# Mutating an antibody Fv against a HicB-like antitoxin

The target is a HicB-like antitoxin domain-containing protein from Deinococci.

Target sequence: MEKTTPQTIEHLLTLPYKIELYPEPEGGFTALHPELSGCMTQGETVEETLQMLQEAKEIWLETALEMGLQIPEPDSVKPKSRKQG

Starting heavy (HC) and light (LC) chains, each numbered sequentially: VH: EVQLVESGPALVKPTQTLTLTCSFSGFKLEVSFLAESWIRQPPGKALEWLALISEFGKSTYITYSSSLKTRLTISKDTSKSQVVLTMTNMDPVDTATYYCARAFIDEDEGSVPLYLWGRGTLVTVSS VL: QPVLTQPPSASGTPGQRVTISCSGSSSNIEDYVVSWYQQVPGTAPKLLIYGNNNRASGVPDRFSGSKSATSASLAISGLQSEDEADYYCAASDDSLGDAVVFGGGTKLTVL

Co-folded model of the target and the binder:
């Protein structure tokens, strides 16, 4: 396995993207990966919401690869950087 | 592979309501970073954005063209893999190719790139 | 008048550099990123540039985007005959409820 920057879905899915989980006032939970803009889900239980987040991450990364979008590295692997267009 | 296919009538009479359907394949999960949008283009003229819809959990976010919003309704039915646009009171000036497109939303940068487009469907409003 | 203003036409010869401008305002280009679309006649538009300066998948590196204040620019270096197309800029606009707005389009002719 290359250790530099392989942009394959298999490699990206191994990266330690941060998870944030929030209880909602109306019930249920929201979970997200803050490094992956907009990659979030909402479910009724913690387990359901985290499972949905895993699926959402796969969709996010596959779509980004299809577009040729620059995919950010997790904050835990690199110092936080500001993405400017 | 995800594809977008527009369907609807090729010919509409003035004052009628146009209904367009965008059929898509792919994901069953509603995700907040994908949205569907409608754009039109009159023959030989510029692109005009019409509407965008995204869904997150039980919430729906919809944005319409400010000049056309009283005539437009957009809805999405994920179980049918469809997005539907209706436009009331059609007029000959509304003759255009109507496109369905998908956006990858990046809220941190205020980005709504339309990265995937259908082939479009020509709608003619008779005179 | 389109919310985003583009020249209606541009031209160049093969190998030259051509730029296409997109003028907006504080309600759109200043605060939001710009996307660019290429439309070959008779076909649907395709995404060319997103996030001001990032190329979409499959877009040659001779295409580049930039933004300064309320204006954006698409540059095409090493112009080729296949670049003959219509080009549109787009951005969100907060004065219009965060609606997407397109420029009026630029017809690029390769001489």
């Amino acid at each position: 396995m290359e250790k530099t920057t392989p942009q394959t879905i298999e490699h990206l899915l191994t990266l330690p993207y941060k998870i944030e989980l929030y209880p909602e006032p109306e019930g249920g939970f929201t979970a997200l990966h803050p490094e992956l803009s907009g990659c979030m889900t909402q479910g009724e239980t913690v387990e359901e919401t985290l499972q949905m987040l895993q699926e959402a991450k796969e969709i996010w990364l596959e779509t980004a690869l299809e577009m040729g979008l620059q995919i950010p590295e997790p904050d835990s692997v690199k110092p936080k950087s500001r993405k400017q267009g | 592979e995800v594809q977008l296919v527009e369907s609807g009538p090729a010919l509409v009479k003035p004052t009628q309501t146009l209904t367009l359907t965008c059929s898509f394949s792919g994901f069953k999960l509603e995700v907040s970073f994908l949205a569907e949008s409608w754009i039109r283009q009159p023959p030989g003229k510029a692109l005009e954005w019409l509407a965008l819809i995204s869904e997150f959990g039980k919430s729906t976010y919809i944005t319409y063209s400010s000049s056309l919003k009283t005539r437009l309704t957009i809805s999405k039915d994920t179980s049918k893999s469809q997005v539907v646009l209706t436009m009331t009171n059609m007029d000959p000036v509304d003759t255009a190719t109507y496109y369905c497109a998908r956006a990858f939303i990046d809220e941190d940068e205020g980005s709504v790139p339309l990265y995937l487009w259908g082939r479009g469907t020509l709608v003619t409003v008779s005179s | 008048q389109p919310v985003l203003t583009q020249p209606p036409s541009a031209s160049g010869t093969p190998g030259q550099r051509v730029t296409i401008s997109c003028s907006g305002s504080s309600s759109n280009i200043e605060d939001y990123v710009v996307s660019w679309y290429q439309q070959v006649p008779g076909t649907a538009p395709k995404l060319l540039i997103y996030g001001n300066n990032n190329r979409a998948s499959g877009v040659p590196d001779r295409f580049s985007g930039s933004k300064s204040a309320t204006s954006a620019s698409l540059a095409i270096s090493g112009l080729q005959s296949e670049d003959e197309a219509d080009y549109y800029c787009a951005a969100s606009d907060d004065s219009l409820g965060d609606a997407v707005v397109f420029g009026g389009g630029t017809k690029l002719t390769v001489l």

All structures and binding outcomes here are computer predictions, not measurements.

## HC Phe33→Arg + HC Pro113→Ala

HC Phe33 rests against target Gly38, Cys39, Ile59 and Trp60, and HC Pro113 against target Met67. These mutations loosen the predicted grip sharply. No reliable pose emerges, perhaps because charged arginine suits a largely nonpolar patch poorly.

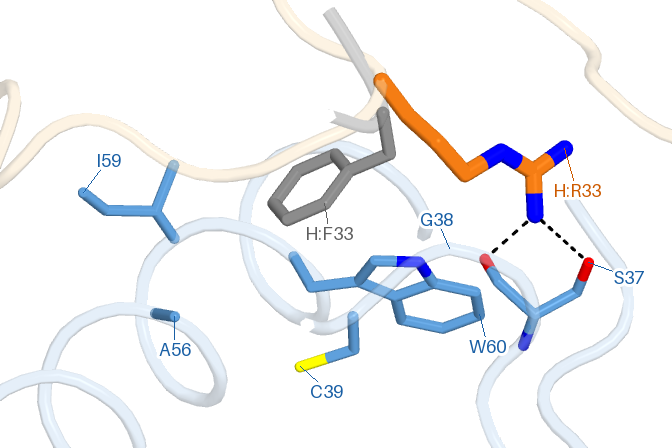
HC Phe33→Arg near target Gly38, Cys39, Ile59 and Trp60, with the old side chain gray, the new one orange and target residues blue. The close-ups each come from a single predicted structure, whose polar contacts are dashed; the text goes by what most predictions agree on, which may be fewer bonds.

## HC Leu34→Gln + HC Phe56→Trp + LC Asn53→Gly

HC Leu34 grazes target Ile59 and Thr63, HC Phe56 lies on the target's Met40–Gln42 strand, and LC Asn53 has no steady contact. Engineered into the working design, the mutations weaken predicted binding. The pose is uncertain, though tryptophan may be too bulky for the strand.

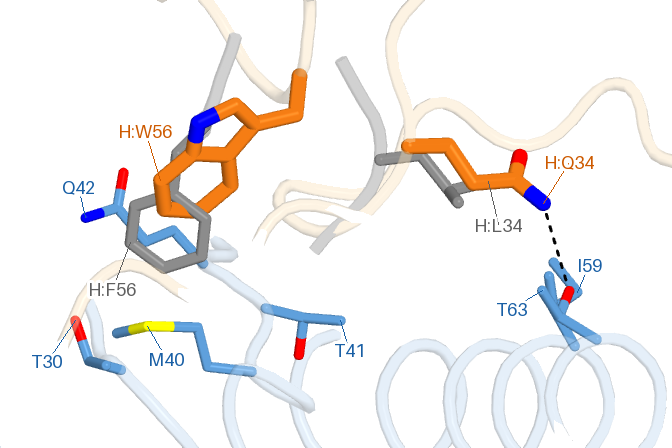
HC Phe56→Trp + HC Leu34→Gln near target Met40, Thr41, Gln42, Ile59 and Thr63.

## HC Phe33→Trp + HC Tyr115→Ile

This mutant replaces the HC Phe33 ring beside target Trp60 and the HC Tyr115 ring on target Thr63 and Met67. Predicted affinity falls steeply, with no dependable pose. Both replacements are hydrophobic, so shape probably matters too.

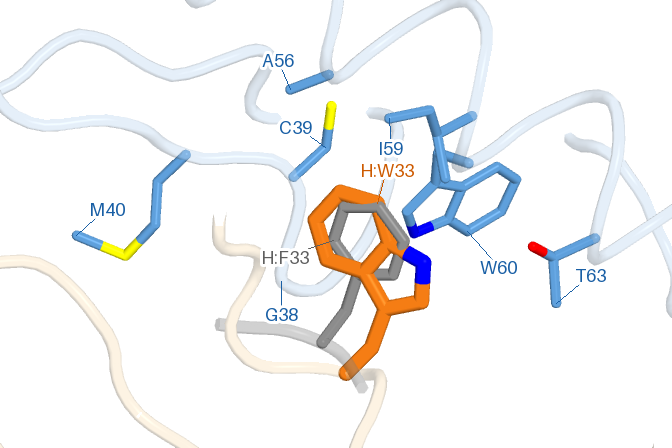
HC Phe33→Trp near target Cys39, Ile59 and Trp60.

## HC Leu34→Tyr + HC Asp108→Tyr

HC Leu34 only brushes target Ile59 and Thr63, as HC Asp108 does target Ser37. Two tyrosines here push predicted binding downward. The binder cannot be placed with confidence; these margins may lack room for rings.

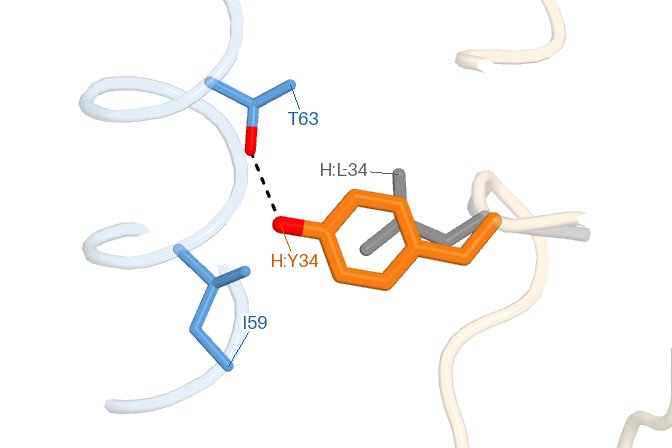
HC Leu34→Tyr near target Ile59 and Thr63.

## HC Phe56→Gln + HC Tyr115→Met

HC Phe56 covers target Met40–Gln42, and HC Tyr115 covers target Thr63 and Met67. Once both are replaced, the Fv becomes a weaker predicted binder. Its position is unresolved, and flexible side chains plausibly pack less well than the rings.

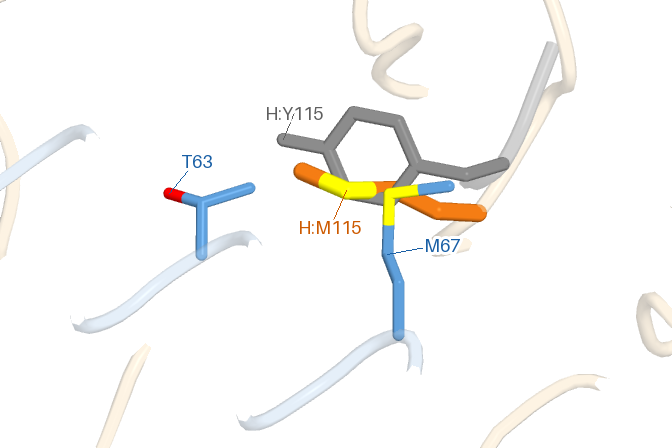
HC Tyr115→Met near target Thr63 and Met67.

## HC Phe56→Leu + HC Glu109→Tyr

HC Phe56 sits on the target strand, while HC Glu109 has no lasting contact. When leucine and tyrosine are introduced, predicted binding holds steady. HC Leu56 still reaches target Met40, Thr41 and Gln42, suggesting that aromaticity is dispensable there, and HC Tyr109 finds no partner. The working design stays unchanged.

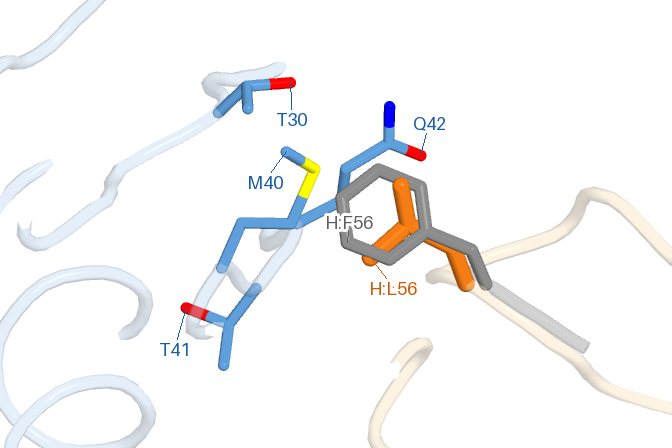
HC Phe56→Leu near target Met40, Thr41 and Gln42.

## HC Leu29→Phe + HC Phe104→Leu

HC Leu29 meets target Glu55, Ala56 and Ile59, and HC Phe104 meets target Trp60, Thr63, Met67 and Leu69. Exchanging the residue types loosens the modelled grip and leaves the pose in doubt. The larger residue may crowd the helix, or the smaller may underfill its patch.

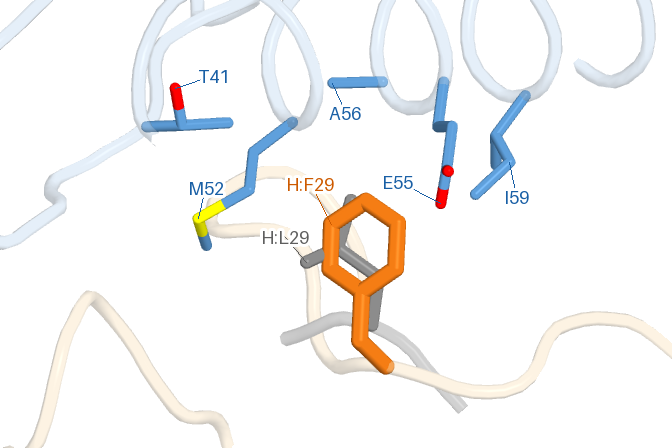
HC Leu29→Phe near target Met52, Glu55, Ala56 and Ile59.

## HC Glu109→Tyr + HC Tyr115→Gln

HC Glu109 makes no steady contact, whereas HC Tyr115 leans on target Thr63 and Met67. In the working design, this pair weakens predicted binding. No trustworthy pose results. Since HC Glu109→Tyr was tolerated earlier, losing the ring at HC 115 is the likelier cause.

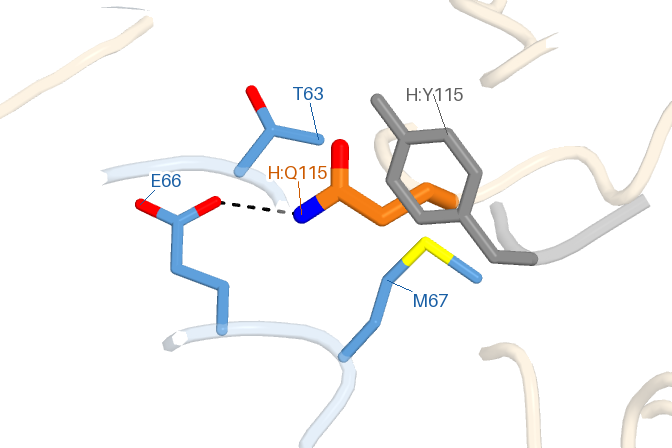
HC Tyr115→Gln near target Thr63, Glu66 and Met67.

## HC Leu116→Arg + LC Ser57→Leu

HC Leu116 has no stable partner, and LC Ser57 touches target Met67, sharing a backbone hydrogen bond with it. The pair improves predicted affinity and is carried forward. HC Arg116 forms a salt bridge with target Glu66, while LC Leu57 packs against that glutamate and keeps the backbone bond. Either new contact could explain the gain.

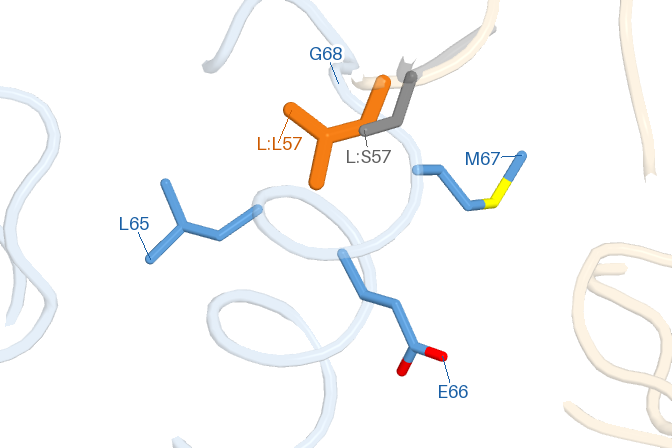
LC Ser57→Leu near target Glu66, Met67 and Gly68.

## HC Tyr115→Arg + HC Arg116→Thr

HC Tyr115 now contacts target Thr63, Glu66 and Met67, and HC Arg116 pairs with Glu66. These mutations push predicted binding far downward. HC Arg115 retains only target Met67, which HC Thr116 just grazes and HC Pro113 releases. The salt bridge disappears and HC Glu1 lies near the like-charged target Glu66, so both packing and electrostatics probably suffer.

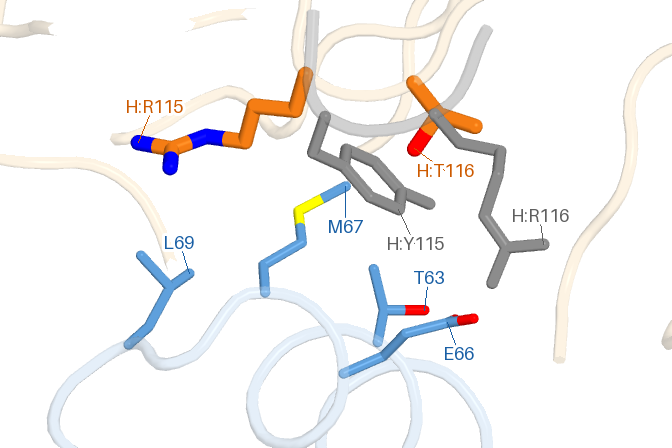
HC Tyr115→Arg + HC Arg116→Thr near target Thr63, Glu66 and Met67.

## HC Phe27→Tyr + HC Phe33→Ile

HC Phe27 touches target Ile59, and HC Phe33 touches target Cys39, Ile59 and Trp60. Once both are mutated, the Fv is predicted to bind much more weakly. No convincing pose remains. Isoleucine may not substitute for a flat ring, though the added hydroxyl could also cost.

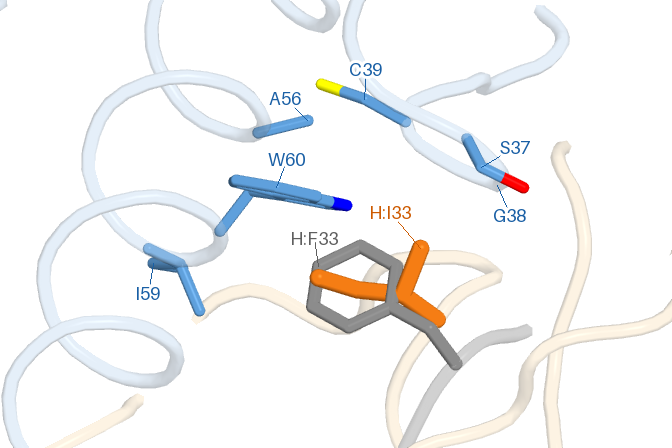
HC Phe33→Ile near target Cys39, Ile59 and Trp60.

## HC Lys28→Ser + HC Arg116→Asn

HC Lys28 skims target Glu55, and HC Arg116 bridges to target Glu66. When both positive charges are removed, predicted binding declines. HC Ser28 makes no steady contact and HC Asn116 scarcely reaches Glu66, making the lost salt bridge the likely reason.

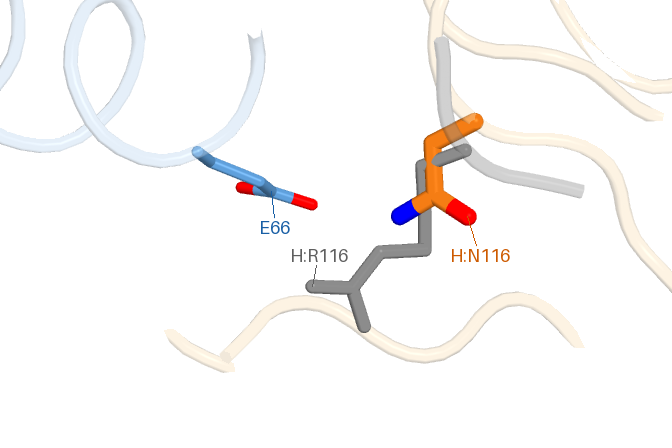
HC Arg116→Asn near target Glu66.

## HC Val31→Met + HC Phe104→Ile

HC Val31 sits against target Ala56, and HC Phe104 spans target Trp60, Thr63, Met67 and Leu69. These mutations greatly loosen the predicted grip, leaving no credible pose. As with leucine earlier, an aliphatic residue may cover too little at HC 104, although methionine could also crowd the helix.

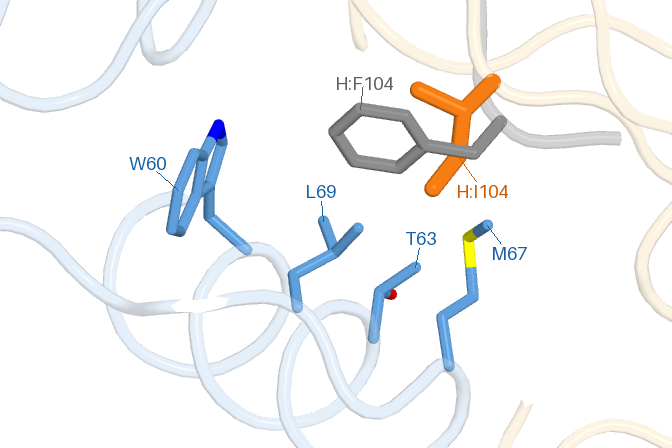
HC Phe104→Ile near target Trp60, Thr63, Met67 and Leu69.

## HC Pro113→Val + LC Tyr50→Trp

HC Pro113 contacts target Met67, and the framework residue LC Tyr50 contacts target Leu69. Built into the working design, the pair preserves predicted binding and is not kept. HC Val113 holds Met67, while LC Trp50 lies against Met67 and Leu69 and hydrogen-bonds to the Met67 backbone. HC Phe104 loses target Trp60, possibly offsetting those gains.

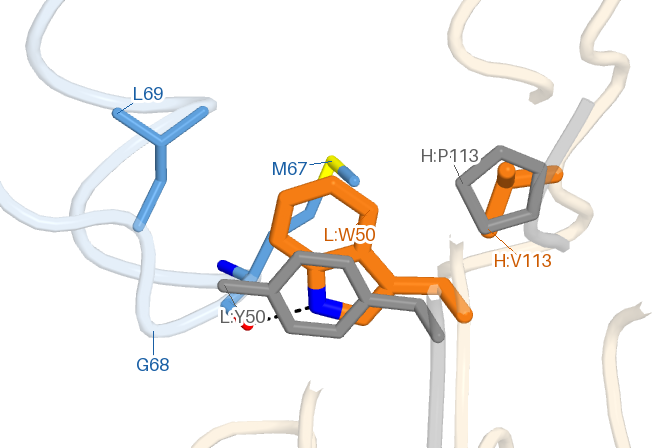
LC Tyr50→Trp + HC Pro113→Val near target Met67, Gly68 and Leu69.

## HC Phe33→Ser + HC Leu34→Asn + HC Phe56→Leu

HC Phe33 nestles against target Cys39, Ile59 and Trp60, HC Leu34 grazes target Ile59 and Thr63, and HC Phe56 covers the strand. Predicted affinity drops heavily, and the pose is unreliable. Leucine was tolerated at HC 56, so suspicion falls on the small polar replacements facing nonpolar surface.

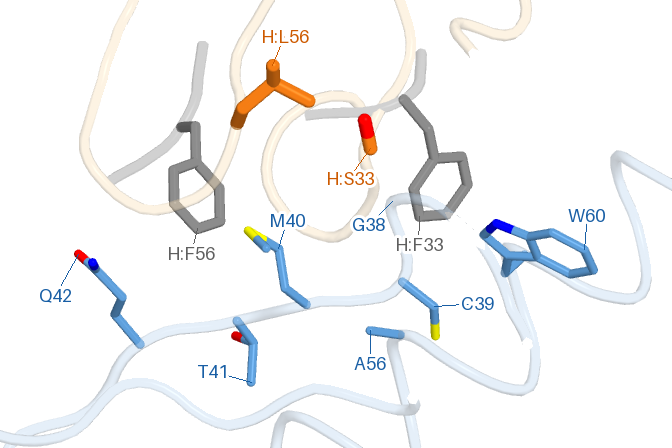
HC Phe33→Ser + HC Phe56→Leu near target Cys39, Met40, Gln42 and Trp60.

## HC Ser32→Pro + LC Ala56→Ile

HC Ser32 hydrogen-bonds to the backbone of target Gly38, and LC Ala56 hardly touches target Met67. These mutations push predicted binding upward, giving a new working design. HC Pro32 trades the bond for packing on target Met40, and LC Ile56 settles onto Met67. HC Phe33 gains target Gly38 and HC Phe104 gains target Ala64, while HC Val31 loses target Ala56. Added nonpolar contact plausibly outweighs the losses.

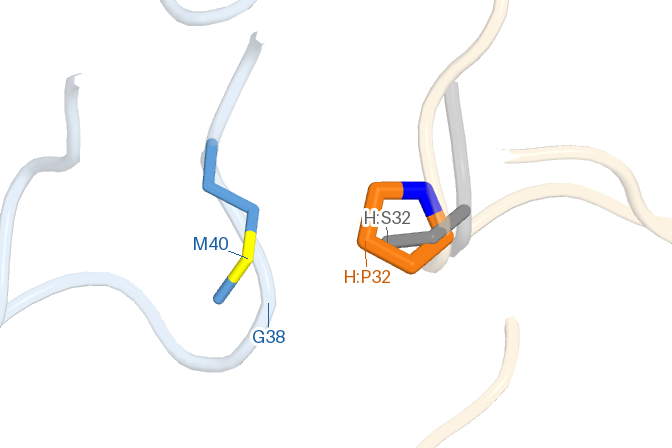
HC Ser32→Pro near target Gly38 and Met40.

## HC Lys28→Arg + HC Pro32→Gly + LC Tyr50→Leu

HC Lys28 now has no steady contact, HC Pro32 touches target Met40, and LC Tyr50 lies on target Met67 and Leu69. Once all three are replaced, the Fv becomes a tighter predicted binder, and the mutations are kept. The new residues hardly explain this: HC Arg28 and Gly32 lack stable contacts, and LC Leu50 only brushes Met67 and Leu69. The loops may settle better, since HC Val31 gains target Ala56 and Ile59 and HC Asp108 hydrogen-bonds to target Ser37, although HC Leu29 loses Ile59.

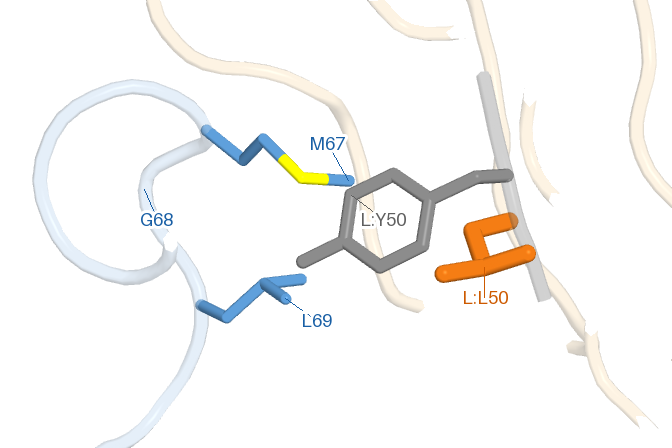
LC Tyr50→Leu near target Met67, Gly68 and Leu69.

## HC Phe33→Val + HC Phe56→Val + LC Leu57→Ile

HC Phe33 contacts target Gly38, Cys39, Ala56, Ile59 and Trp60, HC Phe56 covers the strand, and LC Leu57 shares a backbone bond with target Met67. When these mutations enter the working design, predicted binding declines sharply. HC Val33 merely grazes target Ser37, Gly38 and Trp60, and HC Val56 keeps only target Met40, so valine seems too short at both sites. LC Ile57 packs against target Glu66 and Gly68 without the backbone bond, and HC Asp108 lets go of Ser37.

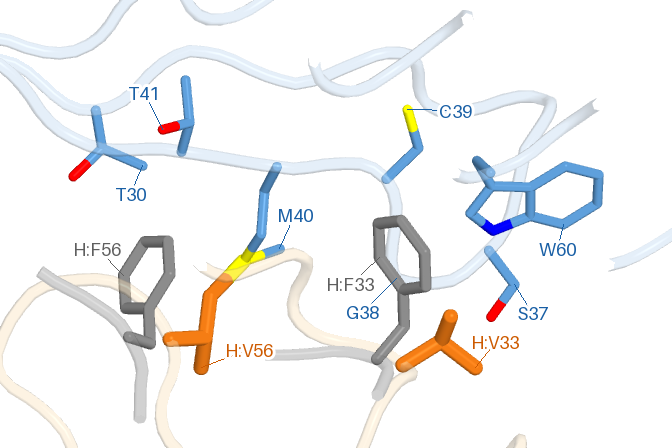
HC Phe33→Val + HC Phe56→Val near target Gly38, Cys39, Met40, Thr41 and Trp60.

## The final design

The best design carries HC Lys28→Arg + HC Ser32→Gly + HC Leu116→Arg + LC Tyr50→Leu + LC Ala56→Ile + LC Ser57→Leu. It is predicted to bind far better than the start, with a confidently modelled interface.

Final sequences: VH: EVQLVESGPALVKPTQTLTLTCSFSGFRLEVGFLAESWIRQPPGKALEWLALISEFGKSTYITYSSSLKTRLTISKDTSKSQVVLTMTNMDPVDTATYYCARAFIDEDEGSVPLYRWGRGTLVTVSS VL: QPVLTQPPSASGTPGQRVTISCSGSSSNIEDYVVSWYQQVPGTAPKLLILGNNNRILGVPDRFSGSKSATSASLAISGLQSEDEADYYCAASDDSLGDAVVFGGGTKLTVL

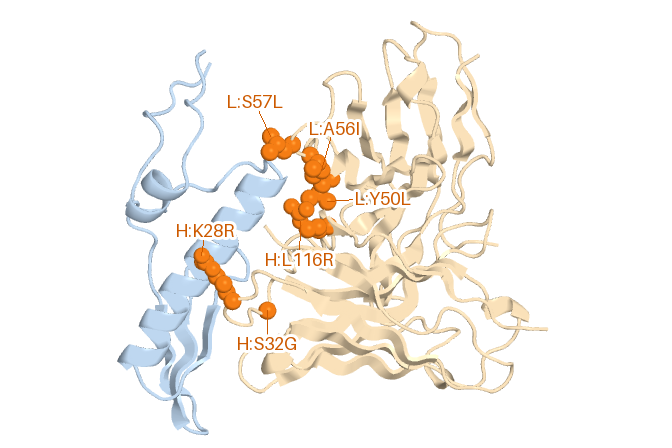
The whole final complex, with the target pale blue, the binder pale orange and side chains that differ from the start as orange spheres.

## What this target wants

Because mutations always came in groups, preferences at single positions are inferences. The predictions favor phenylalanine at HC 33 and HC 104, flanking target Trp60, and tyrosine at HC 115 over target Thr63, Glu66 and Met67. HC Leu29 and Val31 line the same target helix. HC 56 appears to need a nonpolar side chain that spans target Met40–Gln42, such as phenylalanine or leucine.

Around target Met67, the predictions favor nonpolar packing from HC Pro113 and LC Ile56, with LC Leu57 keeping the backbone hydrogen bond. Polar contacts complete the modelled interface: HC Arg116 with target Glu66, HC Lys58 with target Glu44, and HC Asp106 and Asp108 with target Ser37.

The predictions argue against replacing the rings at HC 33, 104 or 115, putting polar residues at HC 34, or removing the charge at HC 116. HC 32 and LC 50 look more open to change.